# Antibody recognition of the acyl carrier protein AcpXL

The target is the acyl carrier protein AcpXL from Pseudomonadota.

Target sequence: MTEEDIRAVFINELVKIAPDLDAQDIGEDERLQDDLGLDSMDILNLVAALHKAFGVSIPEPDYPKIATTRLAVSYLQEMQA

Starting antibody Fv, with heavy chain (HC) and light chain (LC) each numbered sequentially: VH: QVQLQESGPGLVAPSQSLSITCTVSGFSRTIAKVNWVRQPPGKGLEWLGMIIAKDKTNYNSALKSRLSISKDNSKSQVFLKMNSLHTDDTARYYCAREKDGLMAYWGQGTTLTVSS VL: DIVLTQSPASLSASVGETVTITCRASGNIDSYLAWYQQKQGKSPQLLVYSASSLADGVPSRFSGSGSGTQYSLKINSLQPEDFGSYYCQHYDSYPYTFGGGTKLEIK

Co-folded model of the target and the binder:
Amino acid sequence: MTEEDIRAVFINELVKIAPDLDAQDIGEDERLQDDLGLDSMDILNLVAALHKAFGVSIPEPDYPKIATTRLAVSYLQEMQA
Amino acid sequence: QVQLQESGPGLVAPSQSLSITCTVSGFSRTIAKVNWVRQPPGKGLEWLGMIIAKDKTNYNSALKSRLSISKDNSKSQVFLKMNSLHTDDTARYYCAREKDGLMAYWGQGTTLTVSS
Amino acid sequence: DIVLTQSPASLSASVGETVTITCRASGNIDSYLAWYQQKQGKSPQLLVYSASSLADGVPSRFSGSGSGTQYSLKINSLQPEDFGSYYCQHYDSYPYTFGGGTKLEIK
């Protein structure tokens, strides 16, 4: 998948978990918890959704590596290689 | 285009309560993160607080006992409430919407005067 | 809470000069620092984010720099429209805070 494709799928999964968000308003460097308002359960649900969408398992020590859209896209792109 | 507009009472007596409304337009049906900032006459900017998804809020540490921020997504409105007003609360009050974690969109502000 | 200390509090300069405003944070803010310009009677406008990135439409004579606890805003070749007040603001963690401001005056 291209970086653009990964980003589109990630944003779609994120909006499903946090339906108050607008996909067009999610910035690359907005932090999922501090800026977008996701709680610990939302992060767990997101990780599960990303596993289903990308086949990538994200262990808890790696959660800081997906803390923003930019970081998450880079993480998923690297882990699919 | 994104627009924010503050509306409030203008003049309020000390010890009473304030409610200011921020109306947000130019986005989709949801309200993104909104910050409140005030500026006393001739002084600097002071961050008051914010509201984001699931009604999560954070407040200025010195003011948090007097502040409450809430929203109504169906009206695209965010509300700032402040209790126990002092004359020191006289200021211009702004709402500002975030883009990329930044206060990129600001309203014109509304002036609150706290006076007997 | 992070305290931001701006200096100088006020500054007089002539058109065409280069000026630097500094912002020191009481703790590491990891380049989560923004700069705002406020012209008299108007709302603040975002100039710089992430310490060094220019907001859309901001002239290239503005530049931000710094990391950790030390940050600067530099304005090359001052123009008449650059006079006003400047604020740094961190967004590393809650609560957000502003610096005390720097008033930039002509001569």

All structures, and all judgments of whether a change strengthens, weakens or maintains binding, are computed rather than measured.

## CDR-H2 and its neighbouring loops

The first mutant combines HC K33G, I52L and M103L, one in each heavy-chain loop. The starting design, which serves as the reference, cannot be placed reliably on the target, so the original residues have no known partners. The combination is expected to reduce affinity. The mutant has no dependable pose either, leaving no contacts to explain the result.

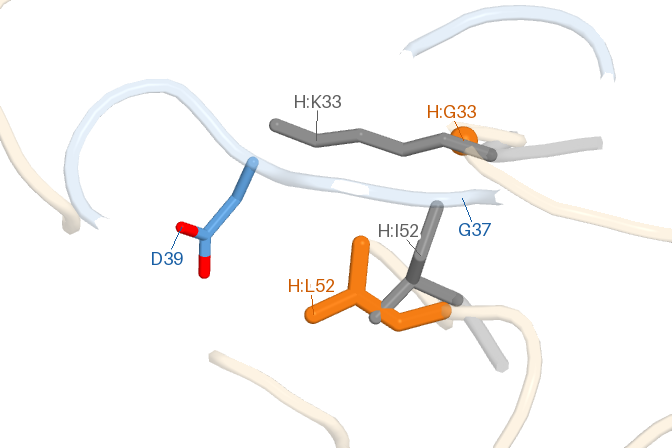
HC I52L and K33G near target Gly37 and Asp39, with the earlier binder laid onto the mutant's pose, old side chains in gray, new ones in orange and target residues in blue. Each close-up shows one of several predicted models, with close polar atoms joined by dashes; the discussion ignores those that don't recur across predictions.

HC I52L is next paired with K56L, which removes a positive charge from CDR-H2. Neither original residue has an assignable contact. Affinity is again predicted to fall, and the binding mode stays uncertain. Losing a lysine may be unhelpful against so acidic a protein, but the two changes cannot be separated.

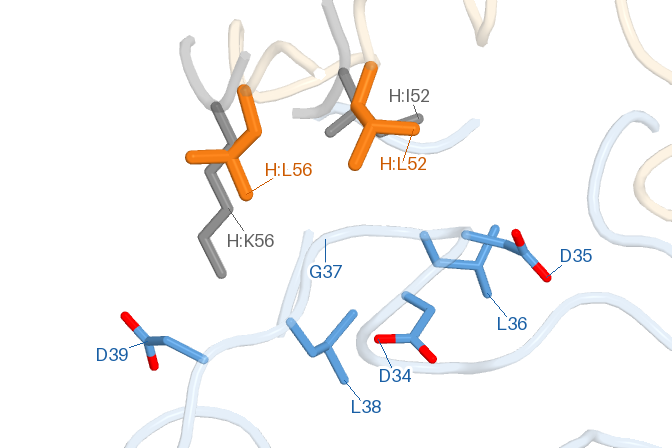
HC I52L and K56L beside the target stretch from Asp34 to Asp39.

HC D100S removes a carboxylate from CDR-H3, while LC Y96H shrinks an aromatic ring in CDR-L3, both at positions without established partners. The pair is expected to reduce affinity. With the pose still unresolved, there is no structural explanation.

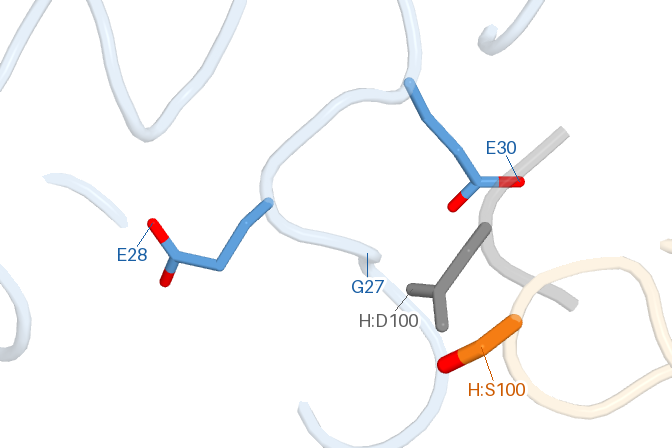
HC D100S with target Gly27, Glu28 and Glu30.

HC I52R alone replaces a branched hydrocarbon, still of unknown role, with a long cationic side chain. Predicted affinity is essentially unchanged, and the starting design remains the reference. No reliable pose emerges, which suggests that an extra positive charge is not sufficient in itself.

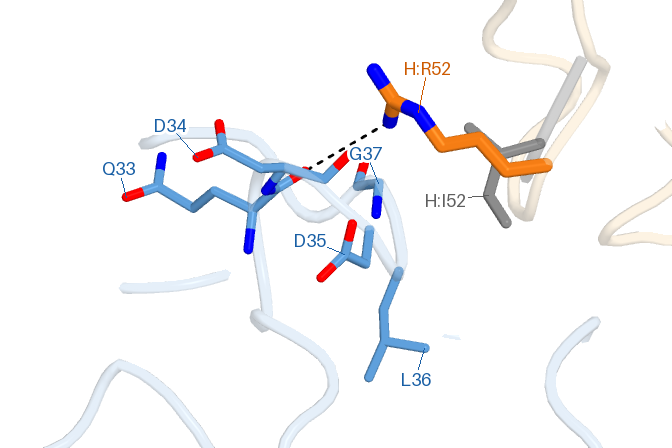
HC I52R next to target residues Gln33 to Gly37.

## CDR-H3 and CDR-L3

HC E98G and G101R remove an acid from CDR-H3 and add a base, at positions whose contacts in the reference are undefined. Together they are expected to enhance affinity greatly, and this mutant becomes the reference.

The antibody now adopts a well-defined pose. HC Arg101 forms a salt bridge with target Asp35, hydrogen-bonds to the backbone of target Asp29, and packs against target Arg31 and Asp35, despite sharing the charge of the former. HC Gly98 only grazes target Glu30. The arginine plausibly provides an anchor while loss of the glutamate relieves repulsion, although neither change is tested alone.

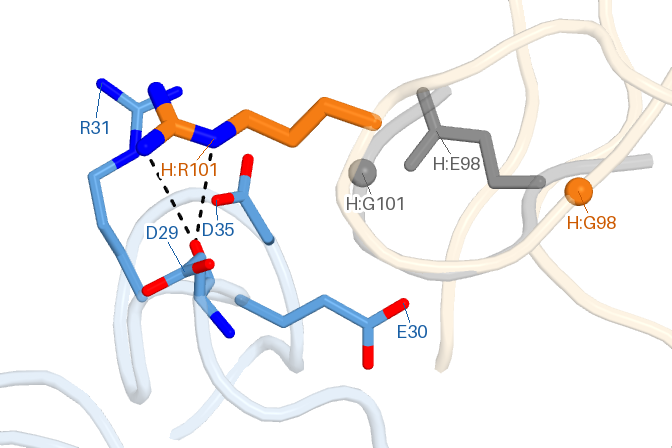
HC G101R and E98G with target Asp29, Glu30, Arg31 and Asp35.

The next mutant carries HC F27Q with LC D92S and Y94D. In the reference, HC Phe27 rests against target Asp25, and LC Asp92 uses its backbone to hydrogen-bond to target Arg31. LC Tyr94 packs against target Asp34 and hydrogen-bonds to target Asp35. A large loss of affinity is predicted.

LC Ser92 keeps the backbone bond, but HC Gln27 and LC Asp94 make no lasting contact. The salt bridge from HC Lys33 to target Asp25 and the bond from the HC Asp100 backbone to target Glu30 also disappear, though HC Lys71 gains a salt bridge to target Asp20. Placing a carboxylate beside the target's aspartates is a likely cost, and the loss of aromatic packing may add to it.

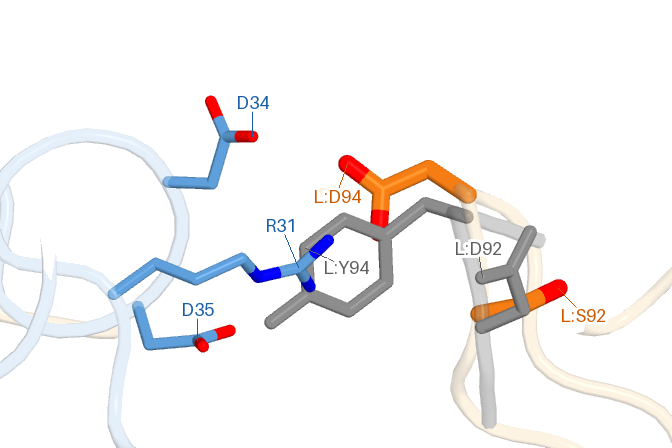
LC Y94D and D92S with target Arg31, Asp34 and Asp35.

HC D100K reverses a charge in CDR-H3. HC Asp100 lies close to the like charges of target Asp29 and Glu30. It also packs against target Gly27 and Asp29, hydrogen-bonds to the backbone of target Glu28 and Asp29, and bonds through its own backbone to target Glu30. The reversal is expected to reduce affinity sharply.

The mutant no longer settles into a reliable pose. A short carboxylate can accept hydrogen bonds from backbone amides, which lysine's side chain cannot do. That local fit probably matters more than the nearby repulsion.

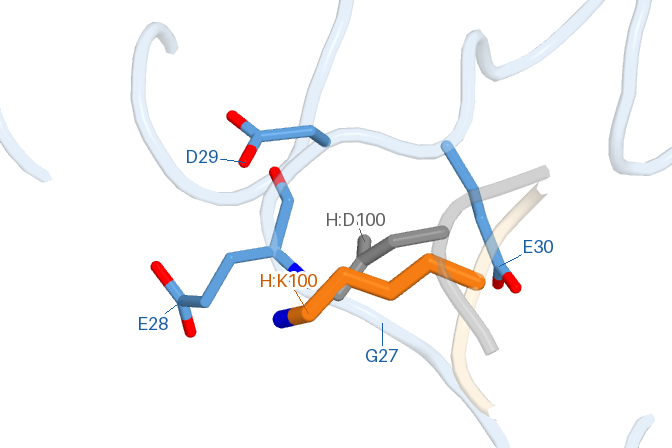
HC D100K, laid onto the reference pose, with target Gly27, Glu28, Asp29 and Glu30.

## Around target Asp34 and Asp35

HC N58R lengthens a CDR-H2 residue that has no persistent contact with the target. This change is expected to enhance affinity, and it is carried into the new reference.

HC Arg58 reaches the backbone of target Asp34 and forms a hydrogen bond. Along the same loop, HC Ala53 now packs against target Leu36 and HC Lys54 against target Gly37, while HC Phe27 leaves target Asp25. The longer side chain appears to bridge a gap that asparagine cannot, helping to seat CDR-H2.

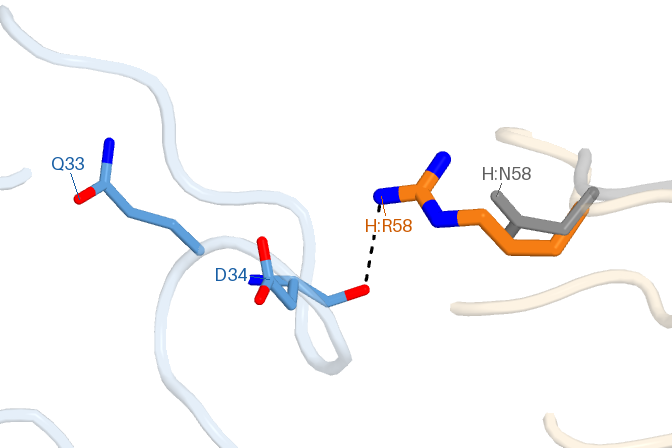
HC N58R with target Gln33 and Asp34.

HC R101A is combined with LC Y91Q. The arginine holds the salt bridge to target Asp35, the bond to the target Asp29 backbone and the packing against target Arg31, whereas LC Tyr91 only brushes target Arg31. Predicted affinity drops steeply.

HC Ala101 makes no sustained contact, and HC Ile52, Ala53 and Lys54 lose their packing on target Asp35, Leu36 and Gly37. LC Gln91 gains a hydrogen bond from its backbone to target Arg31. The pattern fits an anchoring role for HC Arg101, though the LC change may contribute.

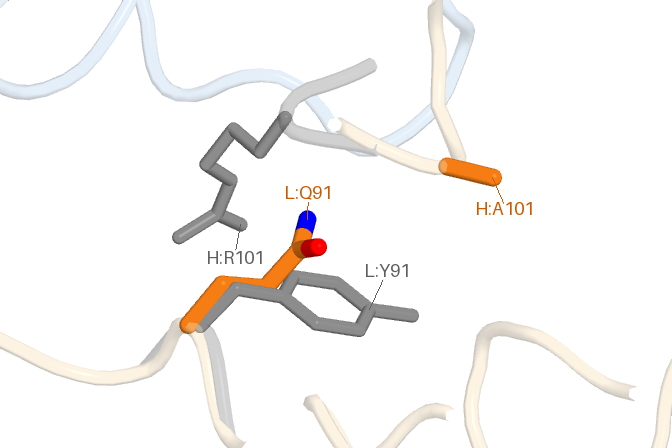
HC R101A and LC Y91Q, with the earlier binder laid onto the mutant's pose and no target residue near enough to draw.

Another mutant joins HC R29S and I52L with LC Y94L. HC Arg29 has no stable partner at this stage, HC Ile52 lies against target Asp35, and LC Tyr94 engages target Asp34 and Asp35. The set is expected to reduce affinity.

HC Ser29 remains unengaged. HC Leu52 spreads across target Asp35, Leu36 and Gly37, and HC Ala32 meets target Asp20 and Leu21. However, HC Ala53 and Lys54 lose their packing, and HC Lys99 loses a bond to the target Gln24 backbone. LC Leu94, which lacks a hydroxyl, gives up the bond to target Asp35 and scarcely reaches target Asp34. These losses may outweigh the gains, but no single change can be blamed.

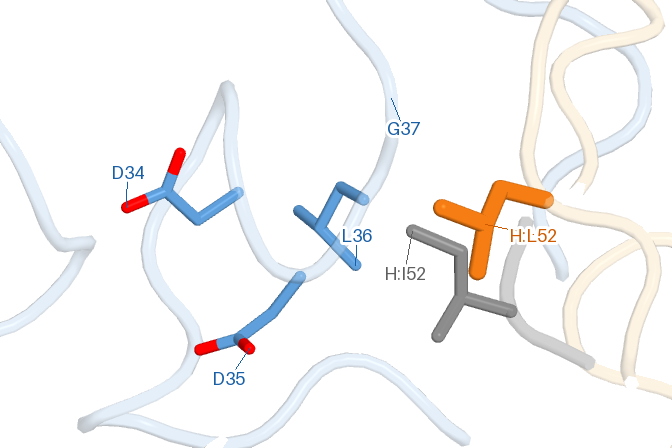
HC I52L with target Asp34, Asp35, Leu36 and Gly37.

LC Y94R, made alone, replaces the tyrosine that packs against target Asp34 and hydrogen-bonds to target Asp35. Lower affinity is predicted.

LC Arg94 forms a salt bridge with target Asp35 and a hydrogen bond to the target Asp34 backbone, but the packing is gone. Since aspartate and leucine lose that packing too, the site seems to favor a rigid ring with a polar tip. HC Arg101 already pairs with target Asp35, so another cation may add little.

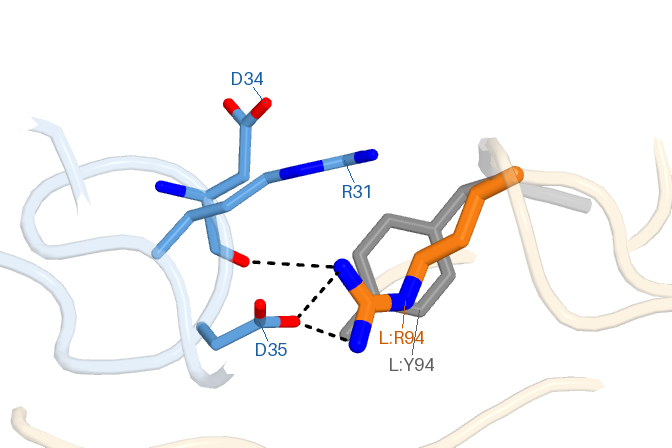
LC Y94R with target Arg31, Asp34 and Asp35.

## HC position 54 and the surrounding loops

HC S28N, K54R and R97K are all conservative changes. HC Ser28 lightly touches target Asp22, and HC Arg97 forms a salt bridge with target Asp25. HC Lys54 packs against target Gly37, pairs with target Asp42 and bonds through its backbone to target Asp20. The combination is expected to enhance affinity, and all three changes enter the reference.

HC Arg54 packs against target Ala18, Asp20, Leu21, Leu36 and Gly37. It forms salt bridges with target Asp20 and Asp42 and hydrogen-bonds to the target Gly37 backbone. HC Arg29 also comes into play, pairing with target Asp22 and hydrogen-bonding to target Gln24. HC Asn28 and Lys97 make little or no contact, so the broad guanidinium group at HC position 54 is the likeliest source of the gain.

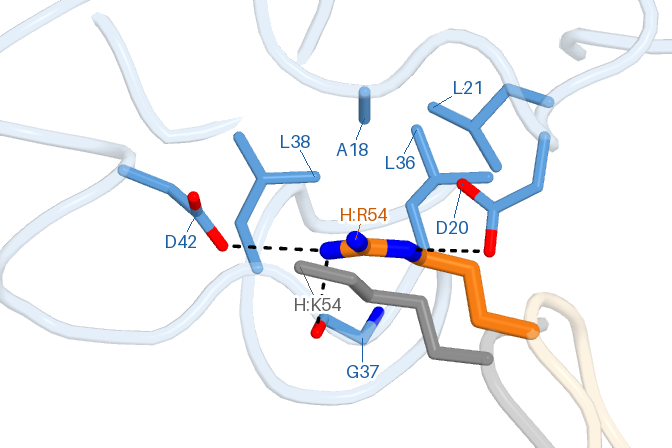
HC K54R among target Ala18, Asp20, Leu21, Leu36, Gly37, Leu38 and Asp42.

The reversion HC R54K isolates the residue that spans target Asp20 and Asp42 and lies against the leucines between them. It is expected to reduce affinity.

HC Lys54 retains only the packing on target Gly37 and the salt bridge to target Asp42. New contacts from HC Lys33 and Lys97 to target Asp25 apparently do not compensate. Because the charge is unchanged, arginine's advantage probably lies in its reach, flat surface and ability to bond in several directions.

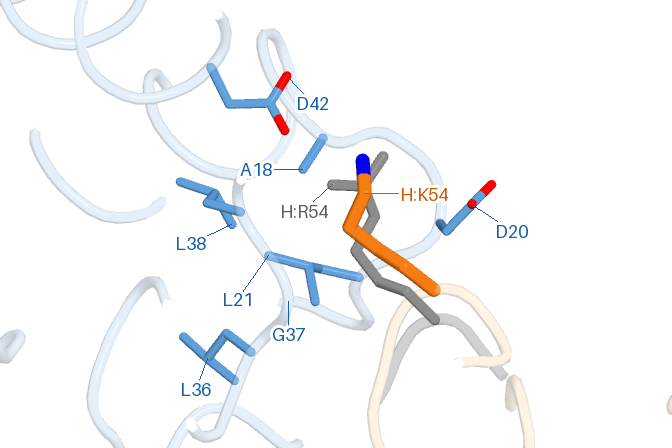
HC R54K among target Ala18, Asp20, Leu21, Leu36, Gly37, Leu38 and Asp42.

HC R54K is then accompanied by A32P, which places a rigid proline in CDR-H1. HC Ala32 has no steady partner, in contrast to the extensively engaged HC Arg54. This mutant also falls below the reference in predicted affinity.

HC Pro32 skims target Asp20 and Asp25, and HC Thr30 gains contact with target Asp20. HC Lys54 pairs with target Asp39 and Asp42 and bonds through its backbone to target Asp20, but lacks the arginine's packing. HC Arg29 loses its salt bridge to target Asp22 and its hold on target Gln24. The reversion could account for the result, so proline's own effect is unclear.

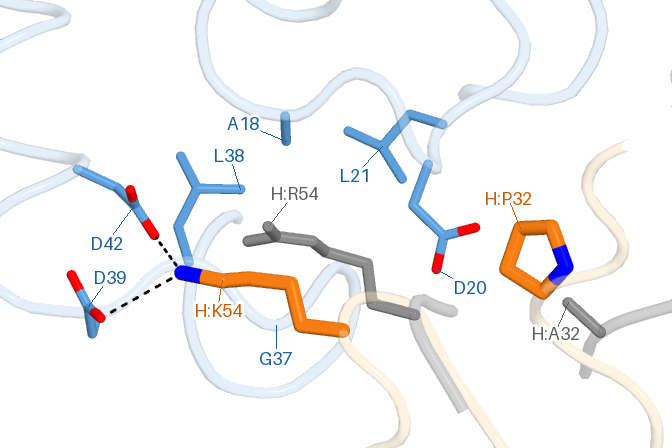
HC R54K and A32P with target Ala18, Asp20, Leu21, Gly37, Leu38, Asp39 and Asp42.

LC S93P alters a CDR-L3 serine that makes only glancing contact with target Arg31. The change is expected to reduce affinity.

LC Pro93 has no consistent partner, and the contacts shift elsewhere. HC Ile52 moves from target Asp35 to Gly37 and HC Arg29 releases target Gln24, while HC Thr30 and Ala53 gain packing on target Asp20 and Leu21, respectively. Proline may constrain the loop beside LC Tyr94 and tilt the antibody, but the local contacts do not establish a cause.

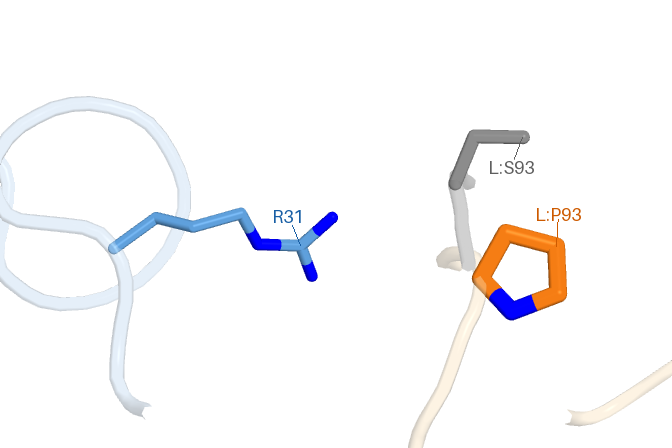
LC S93P with target Arg31.

HC R29Q and K33N neutralize two CDR-H1 charges. HC Arg29 packs against target Asp22 and Gln24, pairing with the first and hydrogen-bonding to the second. HC Lys33 forms salt bridges with target Asp25 and Glu30, packs against the glutamate and bonds to the aspartate's backbone. The predicted loss of affinity is large.

HC Gln29 disengages, and HC Asn33 only skirts target Asp25, Glu30 and Asp35. HC Arg54 loses part of its hold on target Asp20 and Gly37, although HC Asn28 picks up target Gln24 and HC Lys97 pairs with target Asp25. Shorter, neutral amides probably cannot replace the salt bridges, though the share of each change is unknown.

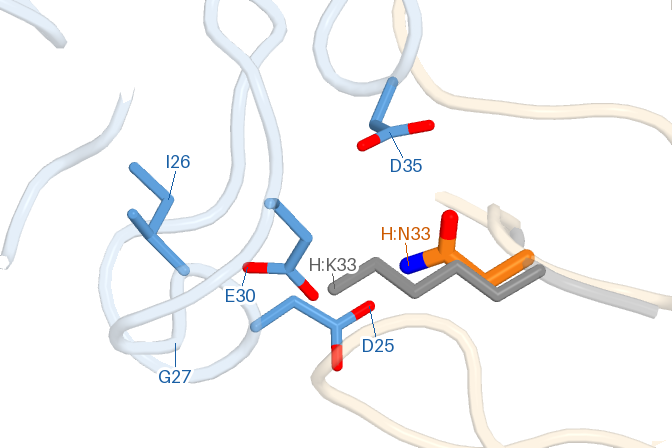
HC K33N with target Asp25, Ile26, Gly27, Glu30 and Asp35.

## What AcpXL wants from a binder

The best design is the reference carrying HC S28N, K54R, N58R, R97K, E98G and G101R, with the LC unchanged. Its interface is modelled with confidence, and its affinity is expected to be far higher than that of the starting design.

Final sequence: VH: QVQLQESGPGLVAPSQSLSITCTVSGFNRTIAKVNWVRQPPGKGLEWLGMIIARDKTRYNSALKSRLSISKDNSKSQVFLKMNSLHTDDTARYYCAKGKDRLMAYWGQGTTLTVSS VL: DIVLTQSPASLSASVGETVTITCRASGNIDSYLAWYQQKQGKSPQLLVYSASSLADGVPSRFSGSGSGTQYSLKINSLQPEDFGSYYCQHYDSYPYTFGGGTKLEIK

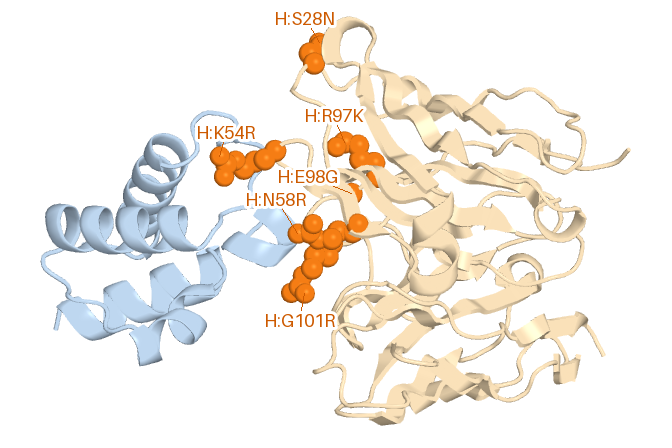
The whole final complex, with the target in pale blue, the antibody in pale orange and side chains that differ from the start as orange spheres.

The predictions favor long cationic side chains that both pack against this acidic surface and bond to it. HC Arg101 meets target Asp35, HC Arg54 spans target Asp20 and Asp42, and HC Arg58 reaches the target Asp34 backbone. In CDR-H1, HC Arg29 serves target Asp22, while HC Lys33 serves target Asp25 and Glu30. Of these, single changes directly support arginine at HC positions 54 and 58, and the rest depend on combined mutants.

Shape can outweigh charge. The models prefer a short hydrogen-bond acceptor, aspartate, at HC position 100 against the target Glu28 and Asp29 backbone, and a tyrosine at LC position 94 against target Asp34 and Asp35. They disfavor a cation at either position, lysine at HC position 54, proline at LC position 93, and combinations that strip away the engaged basic residues.